Interviewer: How does a small helical binder cover a broad, greasy surface while also satisfying the charged and polar groups scattered around it? That is the problem posed by this site on a CRAL-TRIO domain-containing protein from Schizophora.

The target sequence is: MTPQIRPLSANLQRIAIEELNEVPERLDADIETLRTWLKQQPHLRARIDDQFLVAFLRGCKFSLEKAKSKLDKFYTLRTRYPDFYTIRDVDSQRLHELLRLGVGLRLPRPLHDDGPRIIYVRPGSYAADKYTFEEIMGVSHALSALSLQHDDYAVIYGCLLILDFSGYTAAHLLQFTPSIVKKMSVFAEEAMPIRDKGRHMINTNAVFERGFNLMHSLLPAKEQSRISVHGSNLESLYKHIPQKYLPTHLGGEQGTIEELKQQTWDIFTEQREYLRAEANYGVDETLRPAGQSCDYESIFGVDGSFRKLDFD

The starting minibinder is: MSEKEKYEKRKHEALAEVIEKLEEEPARGNDDGFKATDDIIDELPDDVRENVRAAMMLIIYFIGFKLN

Predicted complex (target, then binder):
């Protein structure tokens, strides 16, 4: 018997219908169409359970062609760059150490209890002389992929990011290359079916704040409303995210940093075998039909250019 | 100050310089601002140029621009 999908709350089901083009009467057929397509791809070894596939359909607003494209890239990138996009060993002491850093923290309540999942990101919360950004991102990307299986708010409403730059230093910045930033962007835009509903930067240092404000001013006017640089001004943040939906140290009710780290550990522990099974899935490029390969080496190489930036 | 710390300081100062020059640019708008960014970064010394480019790209990533 094929596993069923989680029933949605009335509000989530309404959003899936009204904004994502879900048709409940066709849902099983849509899922089966995507499953059949995956089974016909000789290079893809993908998860095919109903809950995983429906996350791609919902995140792609039931565009089958977008869902197919994202599934291919999701596995291609994770196979090609596993240290950046996956957890390679769920039992390692190093992984457990990385999990406890709490660089990316899922807040337990969605915005307004019926909205986007809030992700609280602390880019300066790791010792730059002890950890690489790549291994941080491997853990963060793997945990974010669990949301496809378990977080209907993230899949249906999307995610809202709070980026807290407390403790961010030049040493953290030194770890970045254009290739690293491109890998982050390509996965977010072309592989993950979770939509970005806005970003809030807090505790920025003077140089980063000026840089954020400058780049923000280059956005089209409608895009400017999705992105806010608050500096140290929590009252400005509260105008977008009511205080109670924030962590305790920001004046809210969503828990302390240590409680949020414990929640991440609890999720990992519950999902350890799901994460271990990720090693069974991927891409065998020798089996890909001719002419379909993407040249990620050209995309992620040394070439970076602001002249070719794409606007949303 | 160690050699690593001196290099980190030089990178931070170069980033600040790029931002300052961009703030002085008379042209505003999507394409003009981004073209000026590459032009200014291209004038930096070789030893910091690509790291400053990465830092600016990271700022752009955090504000949600596509980097493809």

Designer: It needs nonpolar side chains that fit the surface, and polar partners for the rest. All structures and binding outcomes here are computational estimates, and none has been measured. The binder has 68 residues, so any higher number belongs to the target.

Interviewer: What does F62->V do, in the binder's third helix?

Designer: Predicted binding is about the same, so the start remains the working design. Like phenylalanine, valine touches target L163 and F212 and hydrogen-bonds to R199 through its backbone, but it trades F165 for M201. The ring appears dispensable.

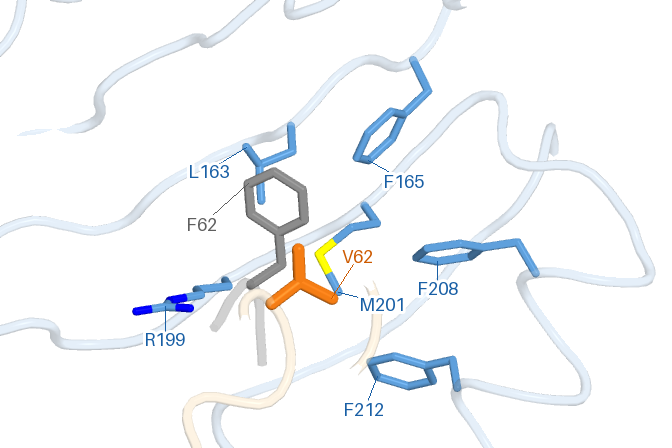
F62->V, with the old side chain gray, the new one orange, and target residues including L163, R199 and F212 blue. The close-ups each come from a single predicted structure, whose polar contacts are dashed; a bond that most other predictions lack is treated as absent in the text.

Interviewer: And I19->E, in the first helix?

Designer: The predicted effect is negative, and isoleucine stays. It lies against target V207, R210 and G211. The glutamate candidate cannot be placed reliably, so its contacts are unknown, though a charge plausibly suits this largely nonpolar contact poorly.

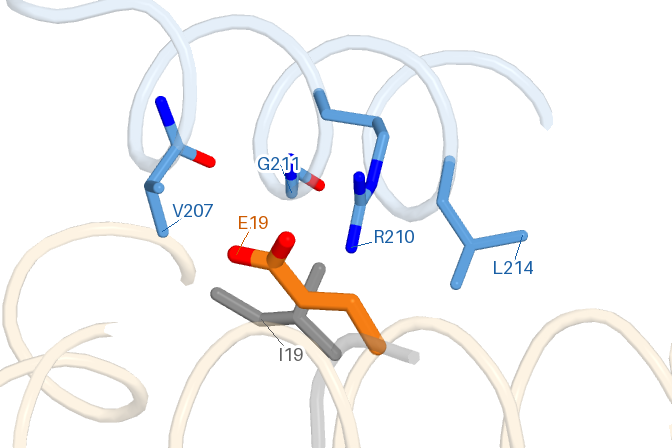
I19->E with target V207, R210, G211 and L214.

Interviewer: What about M56->F, in the third helix?

Designer: The predicted effect is neutral, and the edit is left out. Both side chains meet target M215 and F306, so the ring seems to offer little beyond what methionine supplies.

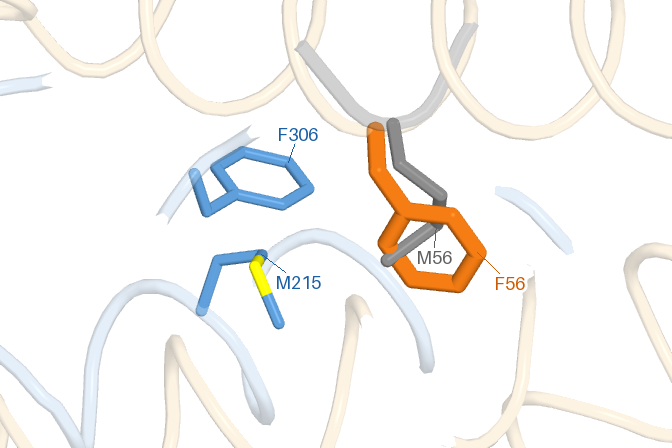
M56->F beside target M215 and F306.

Interviewer: How does P26->K fare, in the first helix?

Designer: Predicted binding is much stronger, and this becomes the working design. Proline has no consistent contact with the target, whereas lysine rests on L214 and hydrogen-bonds to S217. Its hydrocarbon stem and polar tip suit that mixed surface, and removing proline may also steady the helix. Elsewhere, binder K11 gains a hydrogen bond to the L173 backbone, while binder D42 loses its salt bridge to R307.

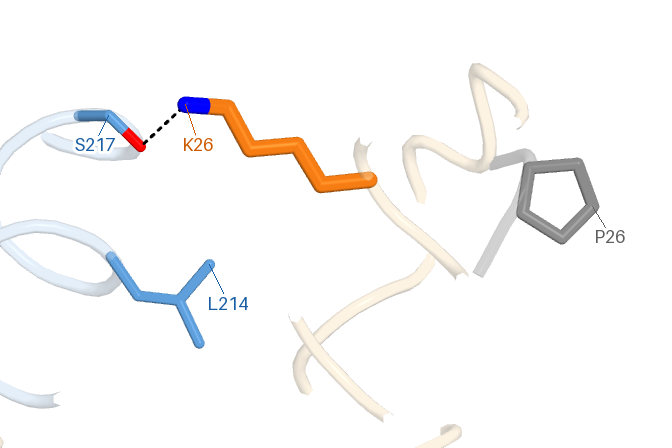
P26->K near target L214 and S217, with the old binder overlaid on the new pose.

Interviewer: What happens with I63->A, in the third helix?

Designer: This candidate is expected to be a stronger binder, and the edit is carried forward. Isoleucine touches target M201, F212, M215, H216 and L219. Alanine gives up M201 and L219 but adds a backbone hydrogen bond to H216, and the backbone of binder L67 gains one to S185. The smaller side chain may let the main chain settle closer.

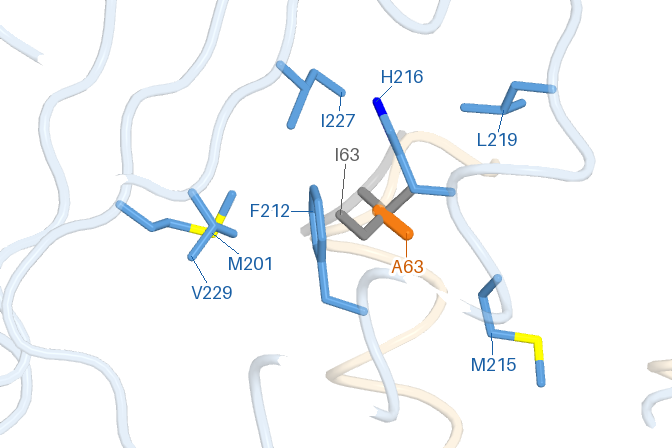
I63->A among target residues including M201, F212, M215 and H216.

Interviewer: And F65->V, in the loop after that helix?

Designer: Predicted binding is weaker, so phenylalanine remains. Its ring covers target M215, L218 and L219. Valine keeps L219 and picks up F311, but is probably too small to span the same hydrophobic patch.

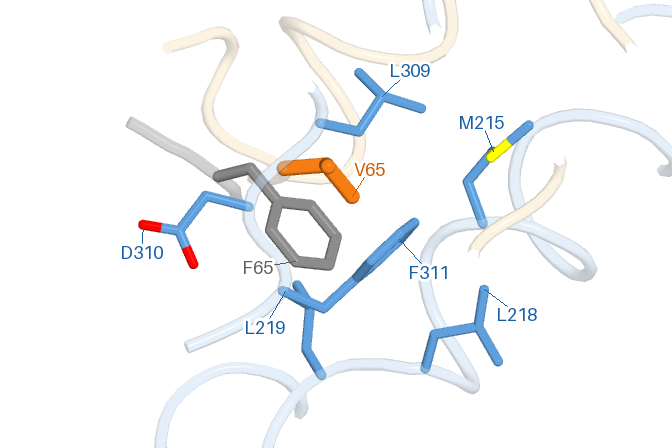
F65->V with target residues including M215, L218, L219 and F311.

Interviewer: What comes of G33->L + F62->L, in the second and third helices?

Designer: Together their predicted effect is positive, and both enter the working design. Glycine only grazes target M215, while L33 reaches L214 and L218. L62 retains M201, F208 and the backbone bond to R199, but loses L163 and F165. Leucine at 33 could add nonpolar coverage and favor the helix, although neither edit is tested alone, so the credit belongs to the pair.

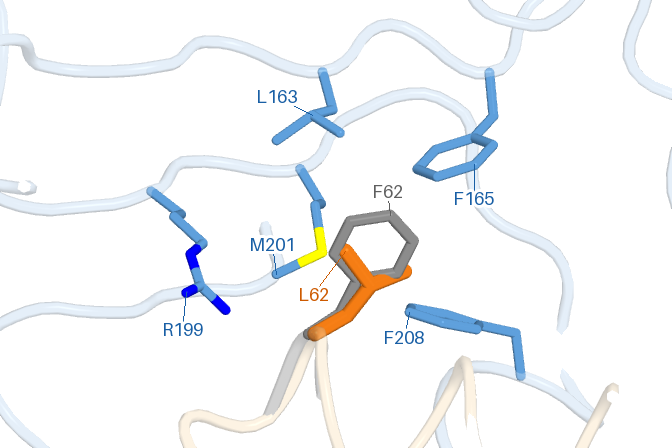
The F62->L edit with target L163, F165, R199, M201 and F208.

Interviewer: How about A63->F?

Designer: That is expected to be a much weaker binder, and alanine stays. Phenylalanine keeps target F212 and M215 and adds F208 and G211, but loses H216, including the backbone bond. Binder H12, A16 and I19 also come away from V207. The ring may crowd the interface enough to displace the first helix.

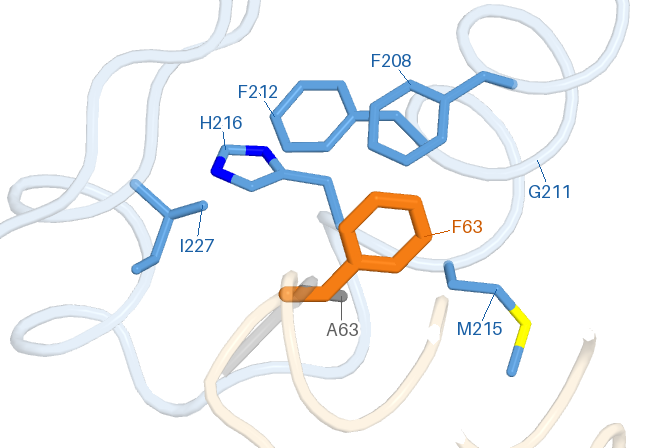
A63->F amid target residues including F208, G211, F212, M215 and H216.

Interviewer: What does I19->F give?

Designer: Weaker predicted binding, so it is dropped. The ring meets the same target residues as isoleucine: V207, R210 and G211. Those contacts don't explain the result. Among shifts elsewhere, binder E8 loses A171 and L174, and binder L33 loses L214, which might reflect an awkward fit for the extra bulk.

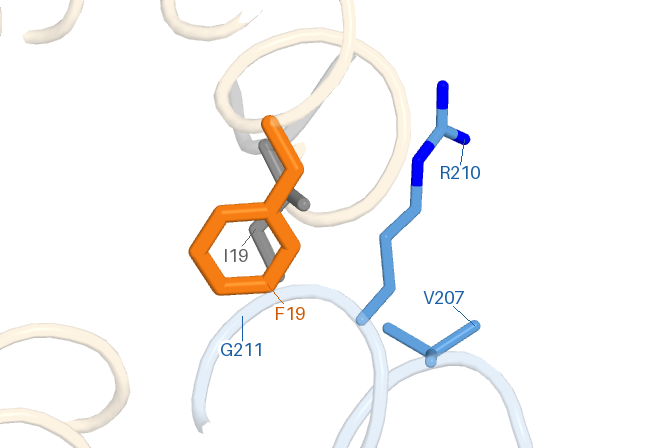
I19->F against target V207, R210 and G211.

Interviewer: And E50->Y, in the third helix?

Designer: Predicted binding is essentially unchanged, and the working design keeps glutamate. It hardly reaches target P178, whereas tyrosine lies on both T177 and P178. However, binder A63 loses its backbone bond to H216, perhaps offsetting the added contact.

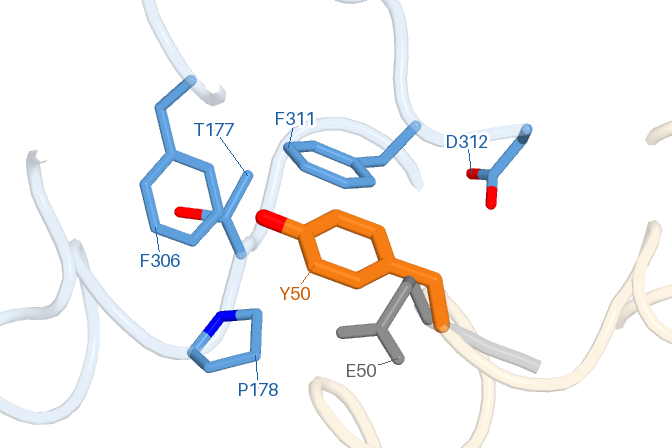
E50->Y with target residues including T177 and P178.

Interviewer: What about K66->Q, in the binder's tail?

Designer: Its predicted effect is neutral, so lysine is retained. Lysine forms salt bridges with target E189 and D312, while glutamine touches and hydrogen-bonds to E189. An uncharged polar partner apparently serves about as well.

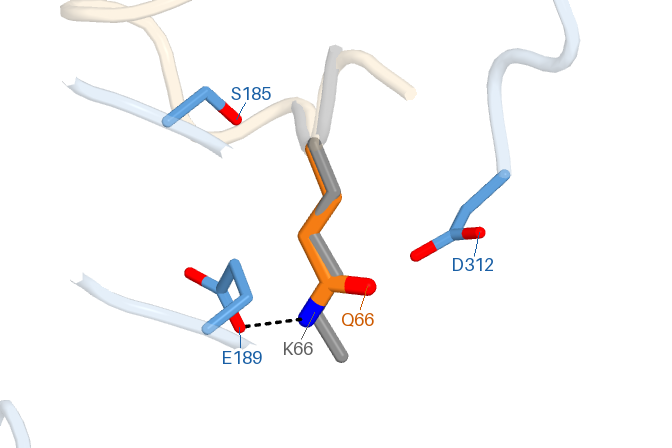
K66->Q near target S185, E189 and D312.

Interviewer: How does M57->L compare, in the third helix?

Designer: It is expected to bind about equally well and is not adopted. Both residues contact target P178, V181 and F306, with leucine exchanging K182 and G304 for F176 and T177. This looks like one adequate hydrophobic fit replacing another.

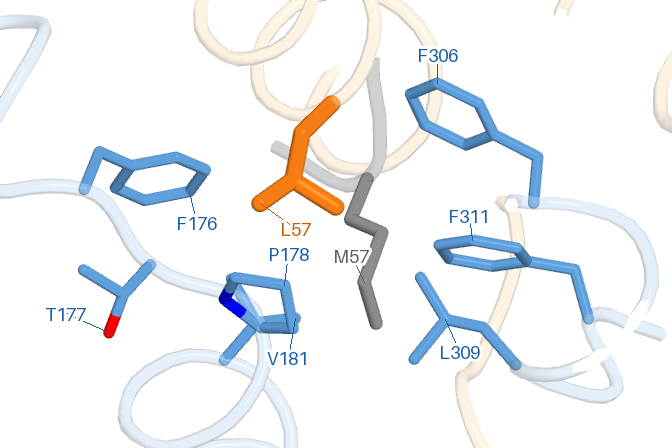
M57->L among target residues including F176, T177, P178, V181 and F306.

Interviewer: And K11->F, in the first helix?

Designer: The predicted effect is positive, and the edit joins the working design. Lysine touches target L174, while phenylalanine covers both L173 and L174. A ring probably suits these leucines better than a charged side chain does, even though binder E8 and H12 lose some contacts.

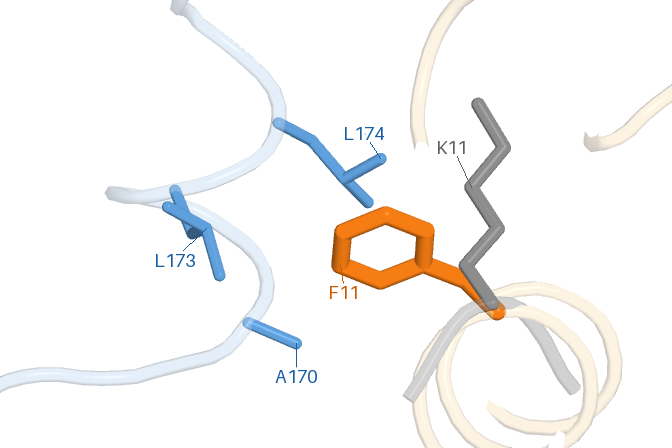
K11->F beside target A170, L173 and L174.

Interviewer: What happens with E20->D + A63->F, in the first and third helices?

Designer: Predicted binding is weaker, and neither edit is kept. E20 only brushes target R210, whereas D20 forms a salt bridge with it. F63 adds M201, I227 and V229 to alanine's contacts, but again lacks the backbone bond to H216. Its earlier result makes the ring the likelier cause, though this candidate cannot separate the edits.

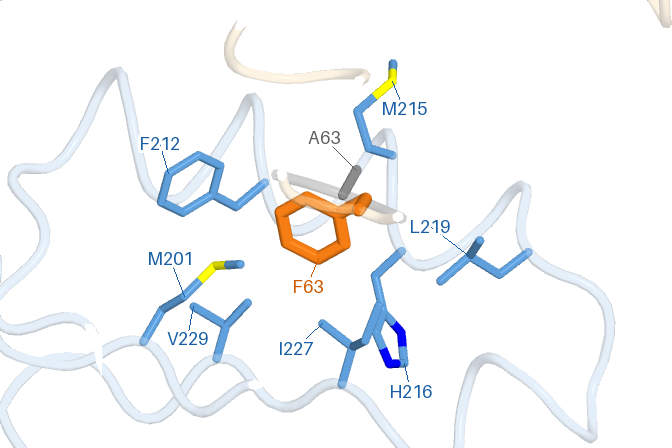
The A63->F edit with target residues including M201, F212, H216, I227 and V229.

Interviewer: Which design comes out best overall?

Designer: The one carrying K11->F + P26->K + G33->L + F62->L + I63->A, which is expected to be a much stronger binder than the start and has a confidently modelled interface.

Its sequence is: MSEKEKYEKRFHEALAEVIEKLEEEKARGNDDLFKATDDIIDELPDDVRENVRAAMMLIIYLAGFKLN

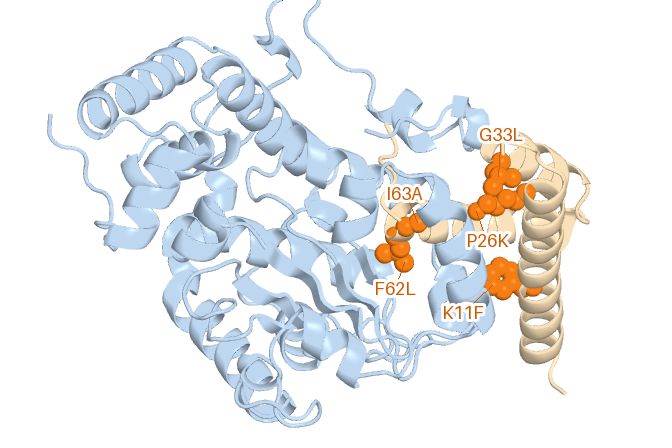
The whole final complex, with the target pale blue, the binder pale orange, and side chains that differ from the start as orange spheres.

Interviewer: So what does this target want from a binder?

Designer: The predictions favor hydrophobic coverage sized to each patch. That means binder F11 on target L173 and L174, I19 against V207 and G211, and F65 across M215, L218 and L219. Leucines at 33 and 62 are favored as a pair. Binder positions 56 and 57 pack around target F306 and tolerate the other nonpolar side chains tried.

Among polar contacts, the predictions favor lysine at 26, reaching over target L214 to S217, while 66 accepts lysine or glutamine. The best design also keeps binder D38 and D39 paired with target R307, and backbone bonds from 61 and 62 to R199, although no edit isolates their value.

The predictions argue against glutamate or phenylalanine at 19, proline at 26, valine at 65, and bulk at 63, where alanine appears to leave the backbone room to bond with target H216.